User: The target is a bacterial DNA-directed DNA polymerase: MKFVAFDIETTGTVAGVDRIVELGGVAFENGQPVGRFSTLVNPMIPIPIGASRVNGITDDMVVGQPTIDKVLPDFAEFCGDLPLVAHNSPFDSQFLTSDIKLFEAPAPRGTVLDTLPVARKVFPGLLNYKLETLINHLAIEKTHFHRAEADAAYCGQLFIKILEKMGGNVGVENILALMGRPEFRFPQIIPSPKQLSLLGL

The starting nanobody, numbered sequentially like the target, is: QWQLVESGGGLVQAGGSLRLSCTASGFTFSTPTKGWYRQTAGNEREWVAFIFRRGTITYADSVKGRFTISRDNAKNTVYLQMNSLKPEDTAVYYCATWLGPGLLGDKYWGQGTPVTVSS

Folding the sequences together gives this model.
């Protein structure tokens, strides 16, 4: 299966109120990473010290970085129509959806899959299903410094382990069945004429 | 007819700087994602930096803060400014471009330009 694993870092936990400060993605083909997307994002607000303690991202790091409206078109192109994979995907999807709607931005077209509920069913009996716990349980090698891209890569490797455990011929519909949720895709917004000019579309 | 030509490699002392260039003919850089890889002998090619169509830039951790990717679409050229060079940066540097989303296997490579960083 070919897919894009993704992850965000934020100023807090409330989509539409808090802002994205980092966006990471890793494209996988036949169990191997074939592409990477990683950027800091200027949230245009101060980053709370509590968020910086968790993700290591400070105001000084995001000065001069692009705003999310400049990043989303390139991210949408990177993802294309490939299935997307995130750990606890409603969190990331809500933040991205908020910004896609706010800026009328291009969006990834693929179905969003969630490794969290699937990992609970496929690897039962763990203390918790945090990404770090699953990485340690499955002996996935830690090789990255960046937080969002690293977590995207770990999520992608976790998804590969899920596919291996489920056996051959696992498709998107099989993963959706294990998630126990309706299929989610990002909204596809037709920009206003003013917004088309601002996006260079 | 599709051609990527790298230049600007050479021998430099540690702490020095080099600027690599990659010029395209037969297509434009404005369409595909473009970037730089490097390879030491006996190892896999390692990605270094990408610049996406609309200007989003991604760096490998090992070069962040030291290397800068940029482009000049009018000249069909992408650049890699390499500062504060270390012996570990010694490699053959390849320009690369892709067609389609997700950096699919239809890659176009340059011939490579060798960079040697001496202590």
């Amino acid at each position: 299966m070919k897919f894009v694993a993704f992850d965000i870092e934020t100023t807090g936990t409330v989509a539409g109120v808090d802002r994205i400060v980092e966006l990471g993605g890793v494209a996988f083909e036949n169990g191997q990473p074939v592409g990477r997307f990683s950027t800091l994002v200027n949230p245009m607000i101060p980053i709370p010290i509590g968020a910086s303690r968790v993700n290591g991202i400070t105001d000084d790091m995001v000065v001069g970085q692009p705003t999310i409206d400049k990043v989303l078109p390139d991210f949408a192109e990177f993802c294309g129509d490939l299935p997307l994979v995130a750990h606890n995907s409603p969190f990331d999807s809500q933040f991205l959806t908020s910004d896609i709607k706010l800026f009328e931005a291009p969006a990834p077209r693929g179905t969003v899959l969630d490794t969290l509920p699937v990992a609970r069913k496929v690897f039962p009996g763990l203390l918790n299903y945090k990404l770090e716990t699953l990485i340690n349980h499955l002996a996935i090698e830690k090789t990255h410094f960046h937080r969002a891209e690293a977590d995207a890569a770990y999520c992608g490797q976790l998804f590969i382990k899920i596919l291996e455990k489920m056996g051959g011929n696992v498709g998107v519909e099989n993963i959706l069945a294990l998630m126990g949720r309706p299929e989610f895709r990002f909204p596809q917004i037709i920009p206003s004429p003013k917004q088309l000019s601002l996006l260079g579309l | 007819q599709w051609q990527l030509v790298e230049s600007g490699g050479g021998l430099v002392q540690a702490g020095g700087s080099l600027r690599l260039s990659c010029t395209a003919s037969g297509f434009t850089f404005s369409t595909p994602t473009k970037g730089w890889y490097r390879q030491t002998a006996g190892n896999e090619r390692e990605w270094v930096a990408f610049i996406f169509r609309r200007g989003t830039i991604t760096y490998a951790d090992s070069v962040k803060g030291r290397f800068t990717i940029s482009r000049d679409n009018a000249k069909n050229t992408v650049y890699l400014q390499m500062n504060s060079l270390k012996p570990e940066d010694t490699a053959v540097y390849y320009c690369a471009t892709w067609l389609g989303p997700g950096l699919l296997g239809d890659k176009y490579w340059g011939q490579g330009t060798p960079v040697t960083v001496s202590s």

Reply: All structures and binding outcomes here are computed predictions, not measurements.

User: Is the variant with T to R at position 56, T to L at 58 and L to V at 104 a poorer binder than the start?

Reply: Yes, it is predicted to be far poorer. In the parent sequence, T56 and T58 in CDR2 hydrogen-bond to target D74 and S38, and L104 in CDR3 rests against target K2. The variant has no reliable pose, and no single substitution can be blamed.

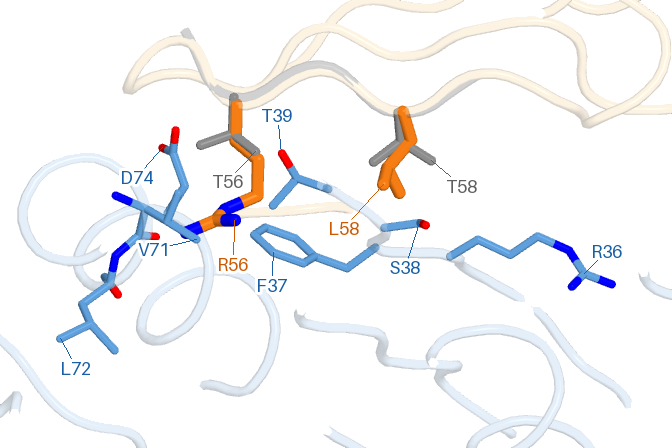
T to R at 56 and T to L at 58 are overlaid on the parent pose, with old side chains gray, new ones orange and target residues, including S38 and D74, blue. In every panel, a dashed line is a polar contact in that particular model; the discussion ignores those that don't recur across predictions.

User: With T to Y at position 58 and G to N at 102, does the binder become less sticky?

Reply: Yes, much less sticky in the prediction. Binder G102 normally pairs its backbone with target F78, and T58 lies against target S38. Larger residues may crowd either spot, but the pose is too uncertain to tell.

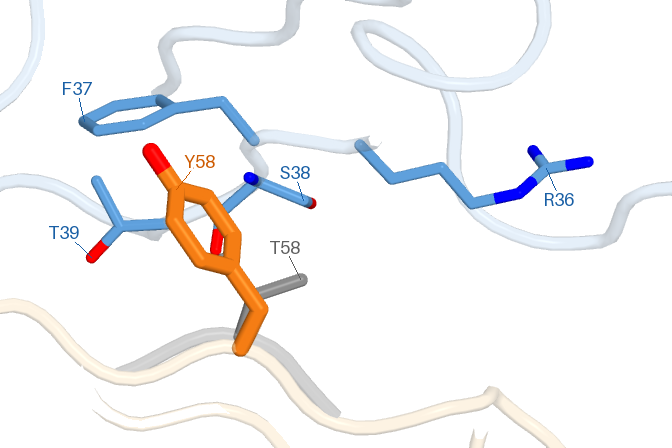
T to Y at 58 is overlaid on the parent pose near target R36 to T39.

User: What happens with R to H at position 54 and T to A at 58?

Reply: Predicted binding drops sharply, leaving no dependable pose. Binder R54 ordinarily touches target P73 and D74, and alanine at 58 lacks threonine's hydroxyl. Either change could matter.

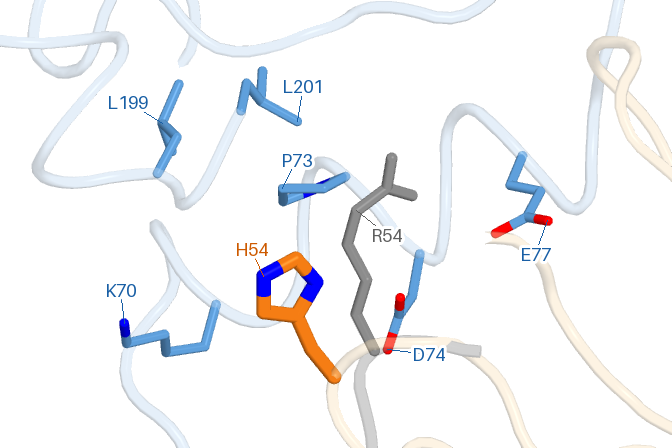
R to H at 54 appears beside target P73 and D74.

User: Do G to L at position 55, T to S at 56 and T to S at 58 improve binding, or are they a liability?

Reply: They are a large predicted liability. The parent sequence holds target D74 through G55 and T56, whereas this variant cannot be placed with confidence. Serine keeps the hydroxyls, so the lost methyl groups or the bulky leucine may be responsible.

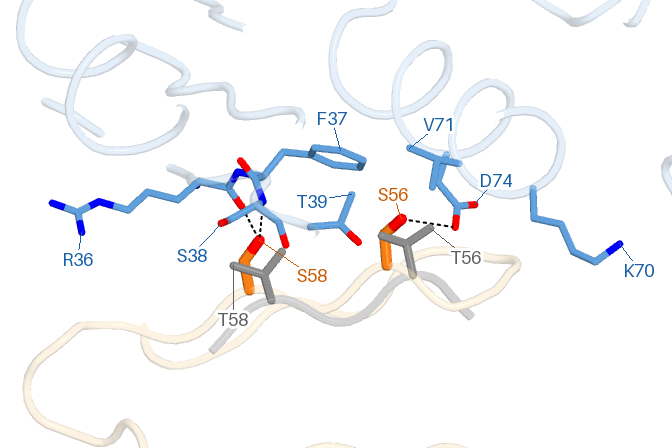
T to S at 56 and 58 is shown with target F37, S38 and D74.

User: Rate T to V at position 58 alone.

Reply: Most likely very harmful, as modelled. Valine resembles threonine in shape but cannot make its side-chain hydrogen bond to the backbone of target S38. No convincing pose emerges, which suggests the hydroxyl matters here.

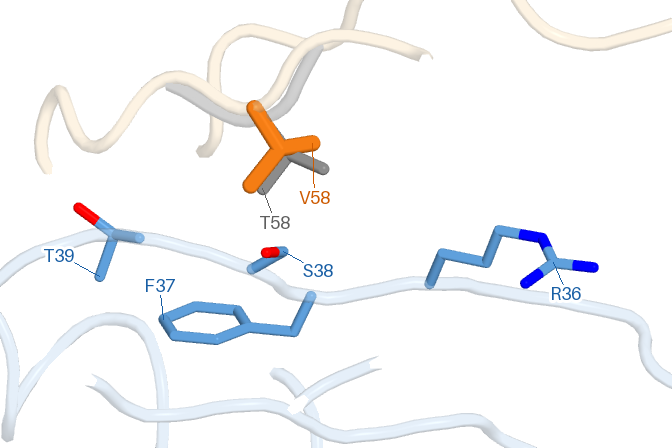
T to V at 58 is overlaid on the parent pose beside target F37 and S38.

User: Is the variant with G to S at position 102 and L to F at 103 a poorer binder?

Reply: No, it is predicted to be about equivalent. Binder 102 loses its backbone bond to target F78, and binder R53 its salt bridge to target E77. Perhaps in compensation, F103 adds packing against target F78 and a backbone bond to E77.

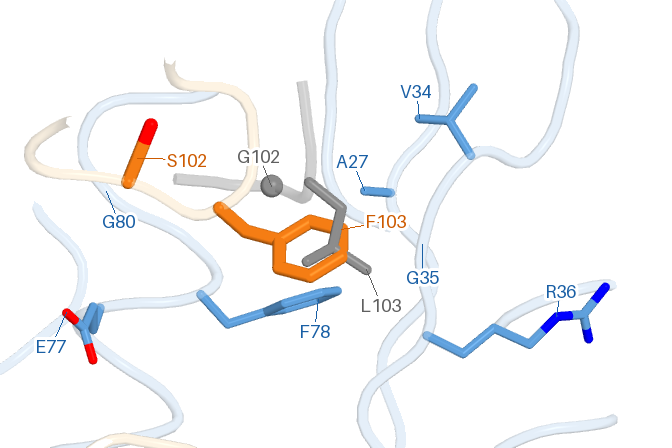
G to S at 102 and L to F at 103 appear near target G35, E77 and F78.

User: Does R to A at position 54 make the binder less sticky?

Reply: No, it is predicted to be stickier, and this becomes the parent sequence. A54 keeps the backbone bond to target D74 and nestles against target P73 and L198. CDR3 gains backbone bonds to target E77 and F78, so removing the long arginine may let the loops seat better.

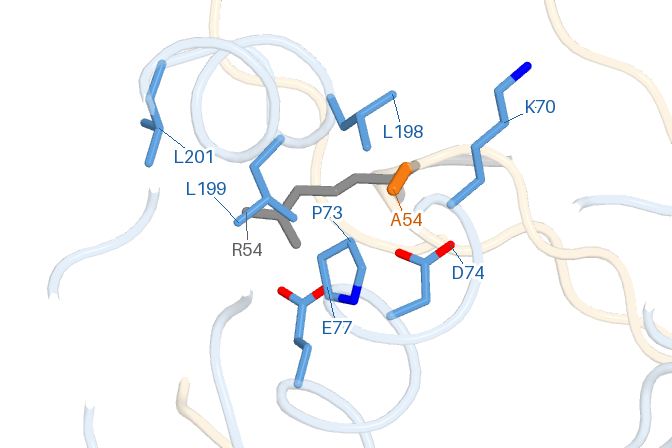
R to A at 54 is shown with target P73, D74 and L198.

User: What happens if I introduce R to S at position 53 and L to F at 103?

Reply: Predicted binding stays about level. S53 replaces the salt bridge to target E77 with a hydrogen bond, and F103 reaches target V34. Binder D61 gains a salt bridge to target R36 while binder A54 loses its packing, so the effects may cancel.

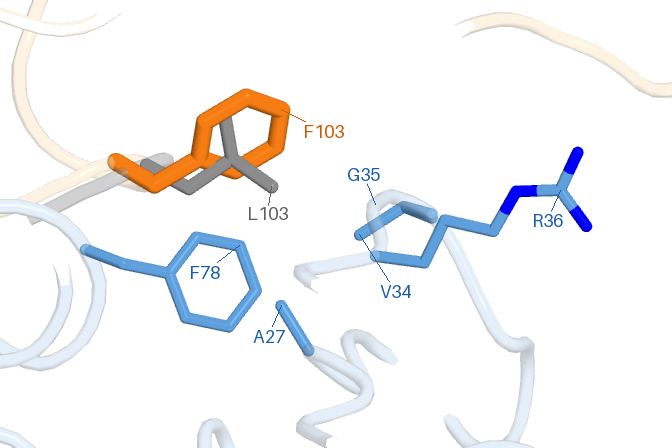
L to F at 103 appears beside target V34, G35 and F78.

User: Does W to L at position 98 improve binding, or is it a liability?

Reply: It greatly improves predicted binding and is carried forward. This CDR3 tryptophan has no stable target contact, and leucine only grazes target E77, so direct contacts explain little. Less bulk may help neighbours settle: binder F52 now meets target E77, and binder T58 meets target R36.

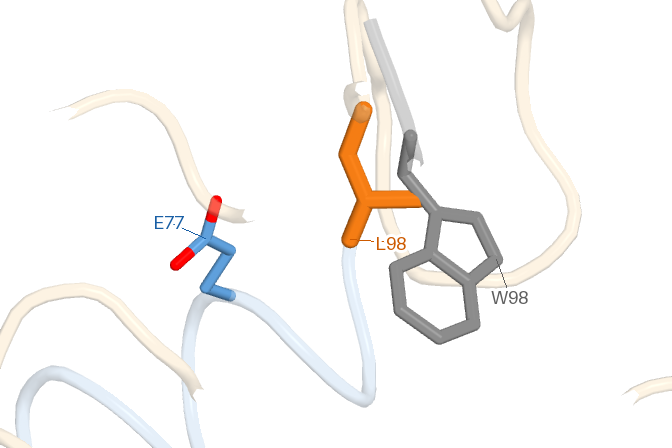
W to L at 98 is shown with target E77.

User: Rate G to A at position 55, I to V at 57 and L to F at 104.

Reply: Most likely very harmful, with no trustworthy pose predicted. In the parent sequence, G55 bonds to target D74, I57 brushes target S38, and L104 fits among target K2, A27, V34 and L82. Added bulk at 55 or 104 is a plausible cause.

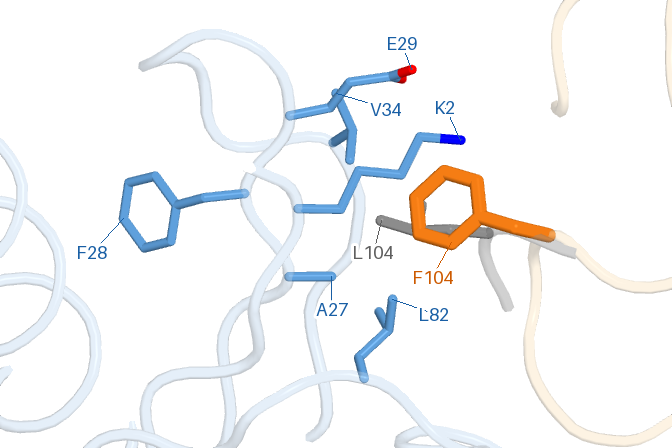
L to F at 104 appears among target K2, A27, V34 and L82.

User: Is the variant with G to K at position 55 and P to Y at 101 a poorer binder?

Reply: Yes, far poorer by prediction. K55 loses the backbone bond to target D74, and Y101 only skims target D81, where proline sits snugly. Binder W47 and F52 also lose contact with target R36 and F37, respectively.

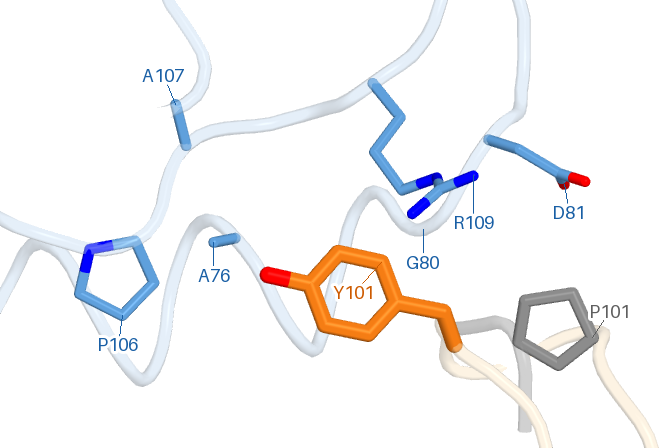
P to Y at 101 is shown near target G80 and D81.

User: With R to G at position 53, does the binder become less sticky?

Reply: Yes, it is expected to be less sticky. Glycine keeps the backbone bond to target D74 but gives up the salt bridge to target E77 and the contacts with L199. Unlike serine, it has no side chain to offer E77, which may explain the decline.

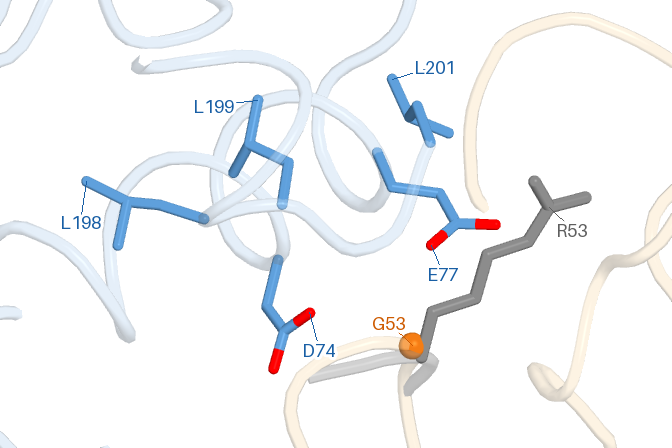
R to G at 53 appears with target D74, E77 and L199.

User: What happens with P to R at position 32 and L to F at 103?

Reply: Predicted binding increases, and both join the parent sequence. F103 keeps leucine's contacts with target G35 and F78 and adds a backbone bond to E77. Position 32, in CDR1, has no lasting target contact before or after. Earlier variants containing F103 are neutral, so the credit cannot be assigned.

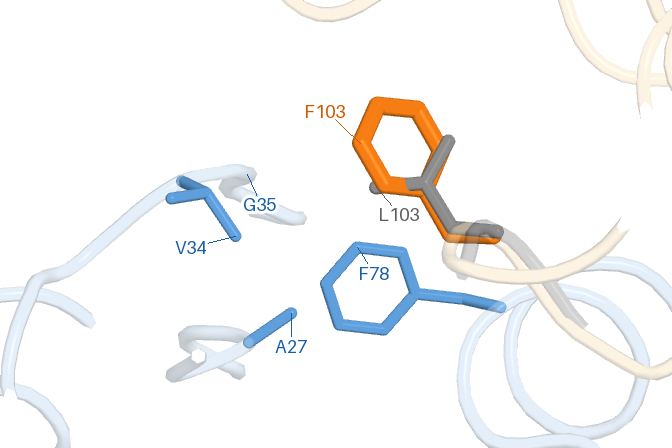
L to F at 103 is shown beside target G35 and F78.

User: Is F to M at position 52 an improvement or a liability?

Reply: It is a predicted liability. Methionine still touches target F37, D74 and F78 and adds E77, so the contacts do not explain it. A rigid ring may suit those aromatic neighbours better than a flexible chain.

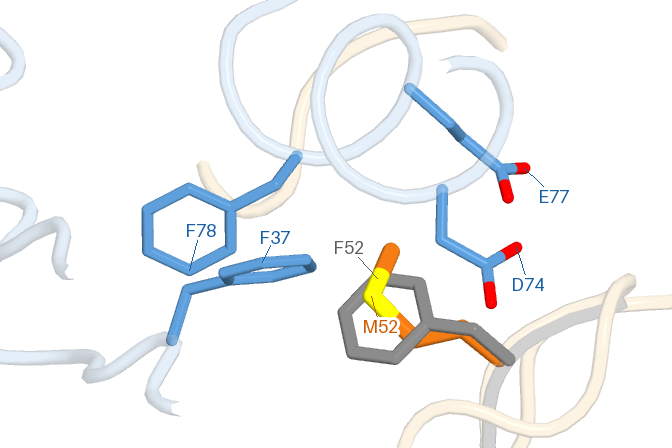
F to M at 52 appears among target F37, D74, E77 and F78.

User: Rate F to S at position 29, F to W at 52 and A to L at 54.

Reply: Most likely beneficial, as computed, and all three are kept. W52 retains phenylalanine's contacts and adds target E77, while L54 spreads across target K70, P73, D74, L198 and L199. Position 29 has no steady contact either way. Broader packing may outweigh the loss of binder R53's salt bridge, though no substitution is isolated.

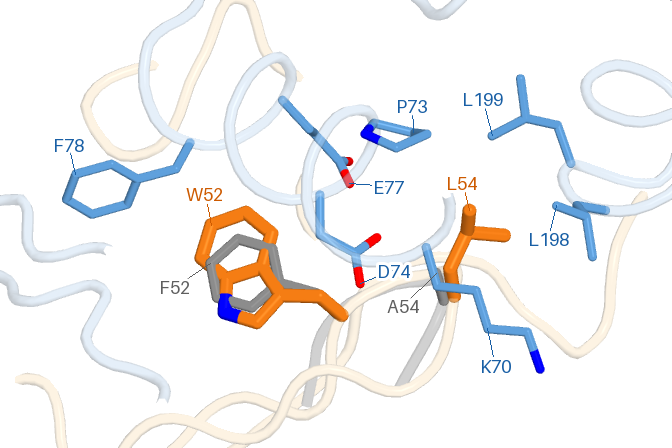
F to W at 52 and A to L at 54 are shown with target P73, D74, F78 and L198.

User: Does G to N at position 55 give a poorer binder?

Reply: No, a roughly equivalent one in the prediction, so the parent sequence stays. N55 loses the backbone bond to target D74, which therefore seems dispensable here. Asparagine adopts glycine-like backbone angles more readily than leucine, alanine or lysine, which may explain its tolerance, although those come with other substitutions.

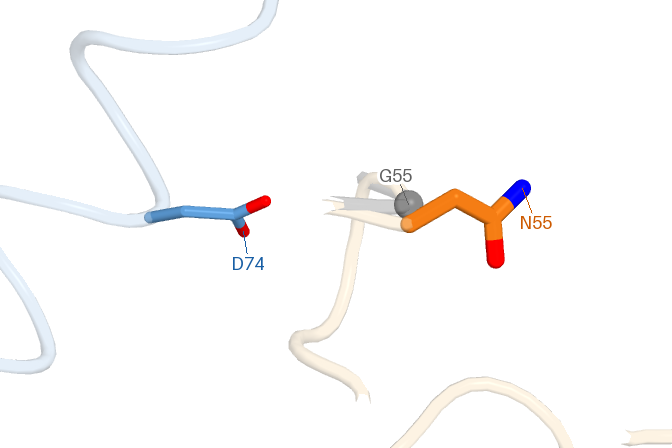
G to N at 55 appears beside target D74.

User: Which variant ranks highest, and what does this target want?

Reply: The best carries S29, R32, W52, L54, L98 and F103, and is predicted to bind far better than the start, with a confident interface: QWQLVESGGGLVQAGGSLRLSCTASGFTSSTRTKGWYRQTAGNEREWVAFIWRLGTITYADSVKGRFTISRDNAKNTVYLQMNSLKPEDTAVYYCATLLGPGFLGDKYWGQGTPVTVSS

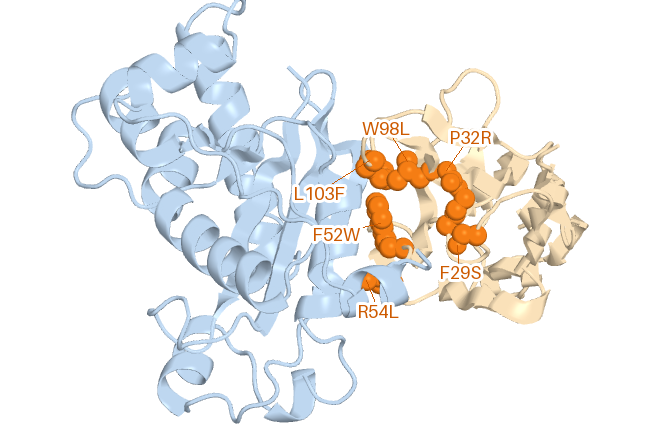
The whole complex shows the target in pale blue, the binder in pale orange and side chains that differ from the start as orange spheres.

The predictions favor a CDR2 that hydrogen-bonds to target D74 through its backbone and T56. Around that anchor, they favor an aromatic residue at 52 against target F37 and F78, a polar side chain at 53, and a nonpolar one at 54 against target P73 and L198. Threonine is the safest choice at 58, although in the best design it lies against target F37 without the S38 bond.

In CDR3, they favor leucine over tryptophan at 98, proline at 101 against target D81, a hydrophobic residue at 103 over target G35 and F78, and leucine at 104 beside target K2, A27 and L82. Framework W47 and D61 hold target R36. They argue against replacing T58, against methionine at 52 or glycine at 53 and, less certainly, against leucine, alanine or lysine at 55.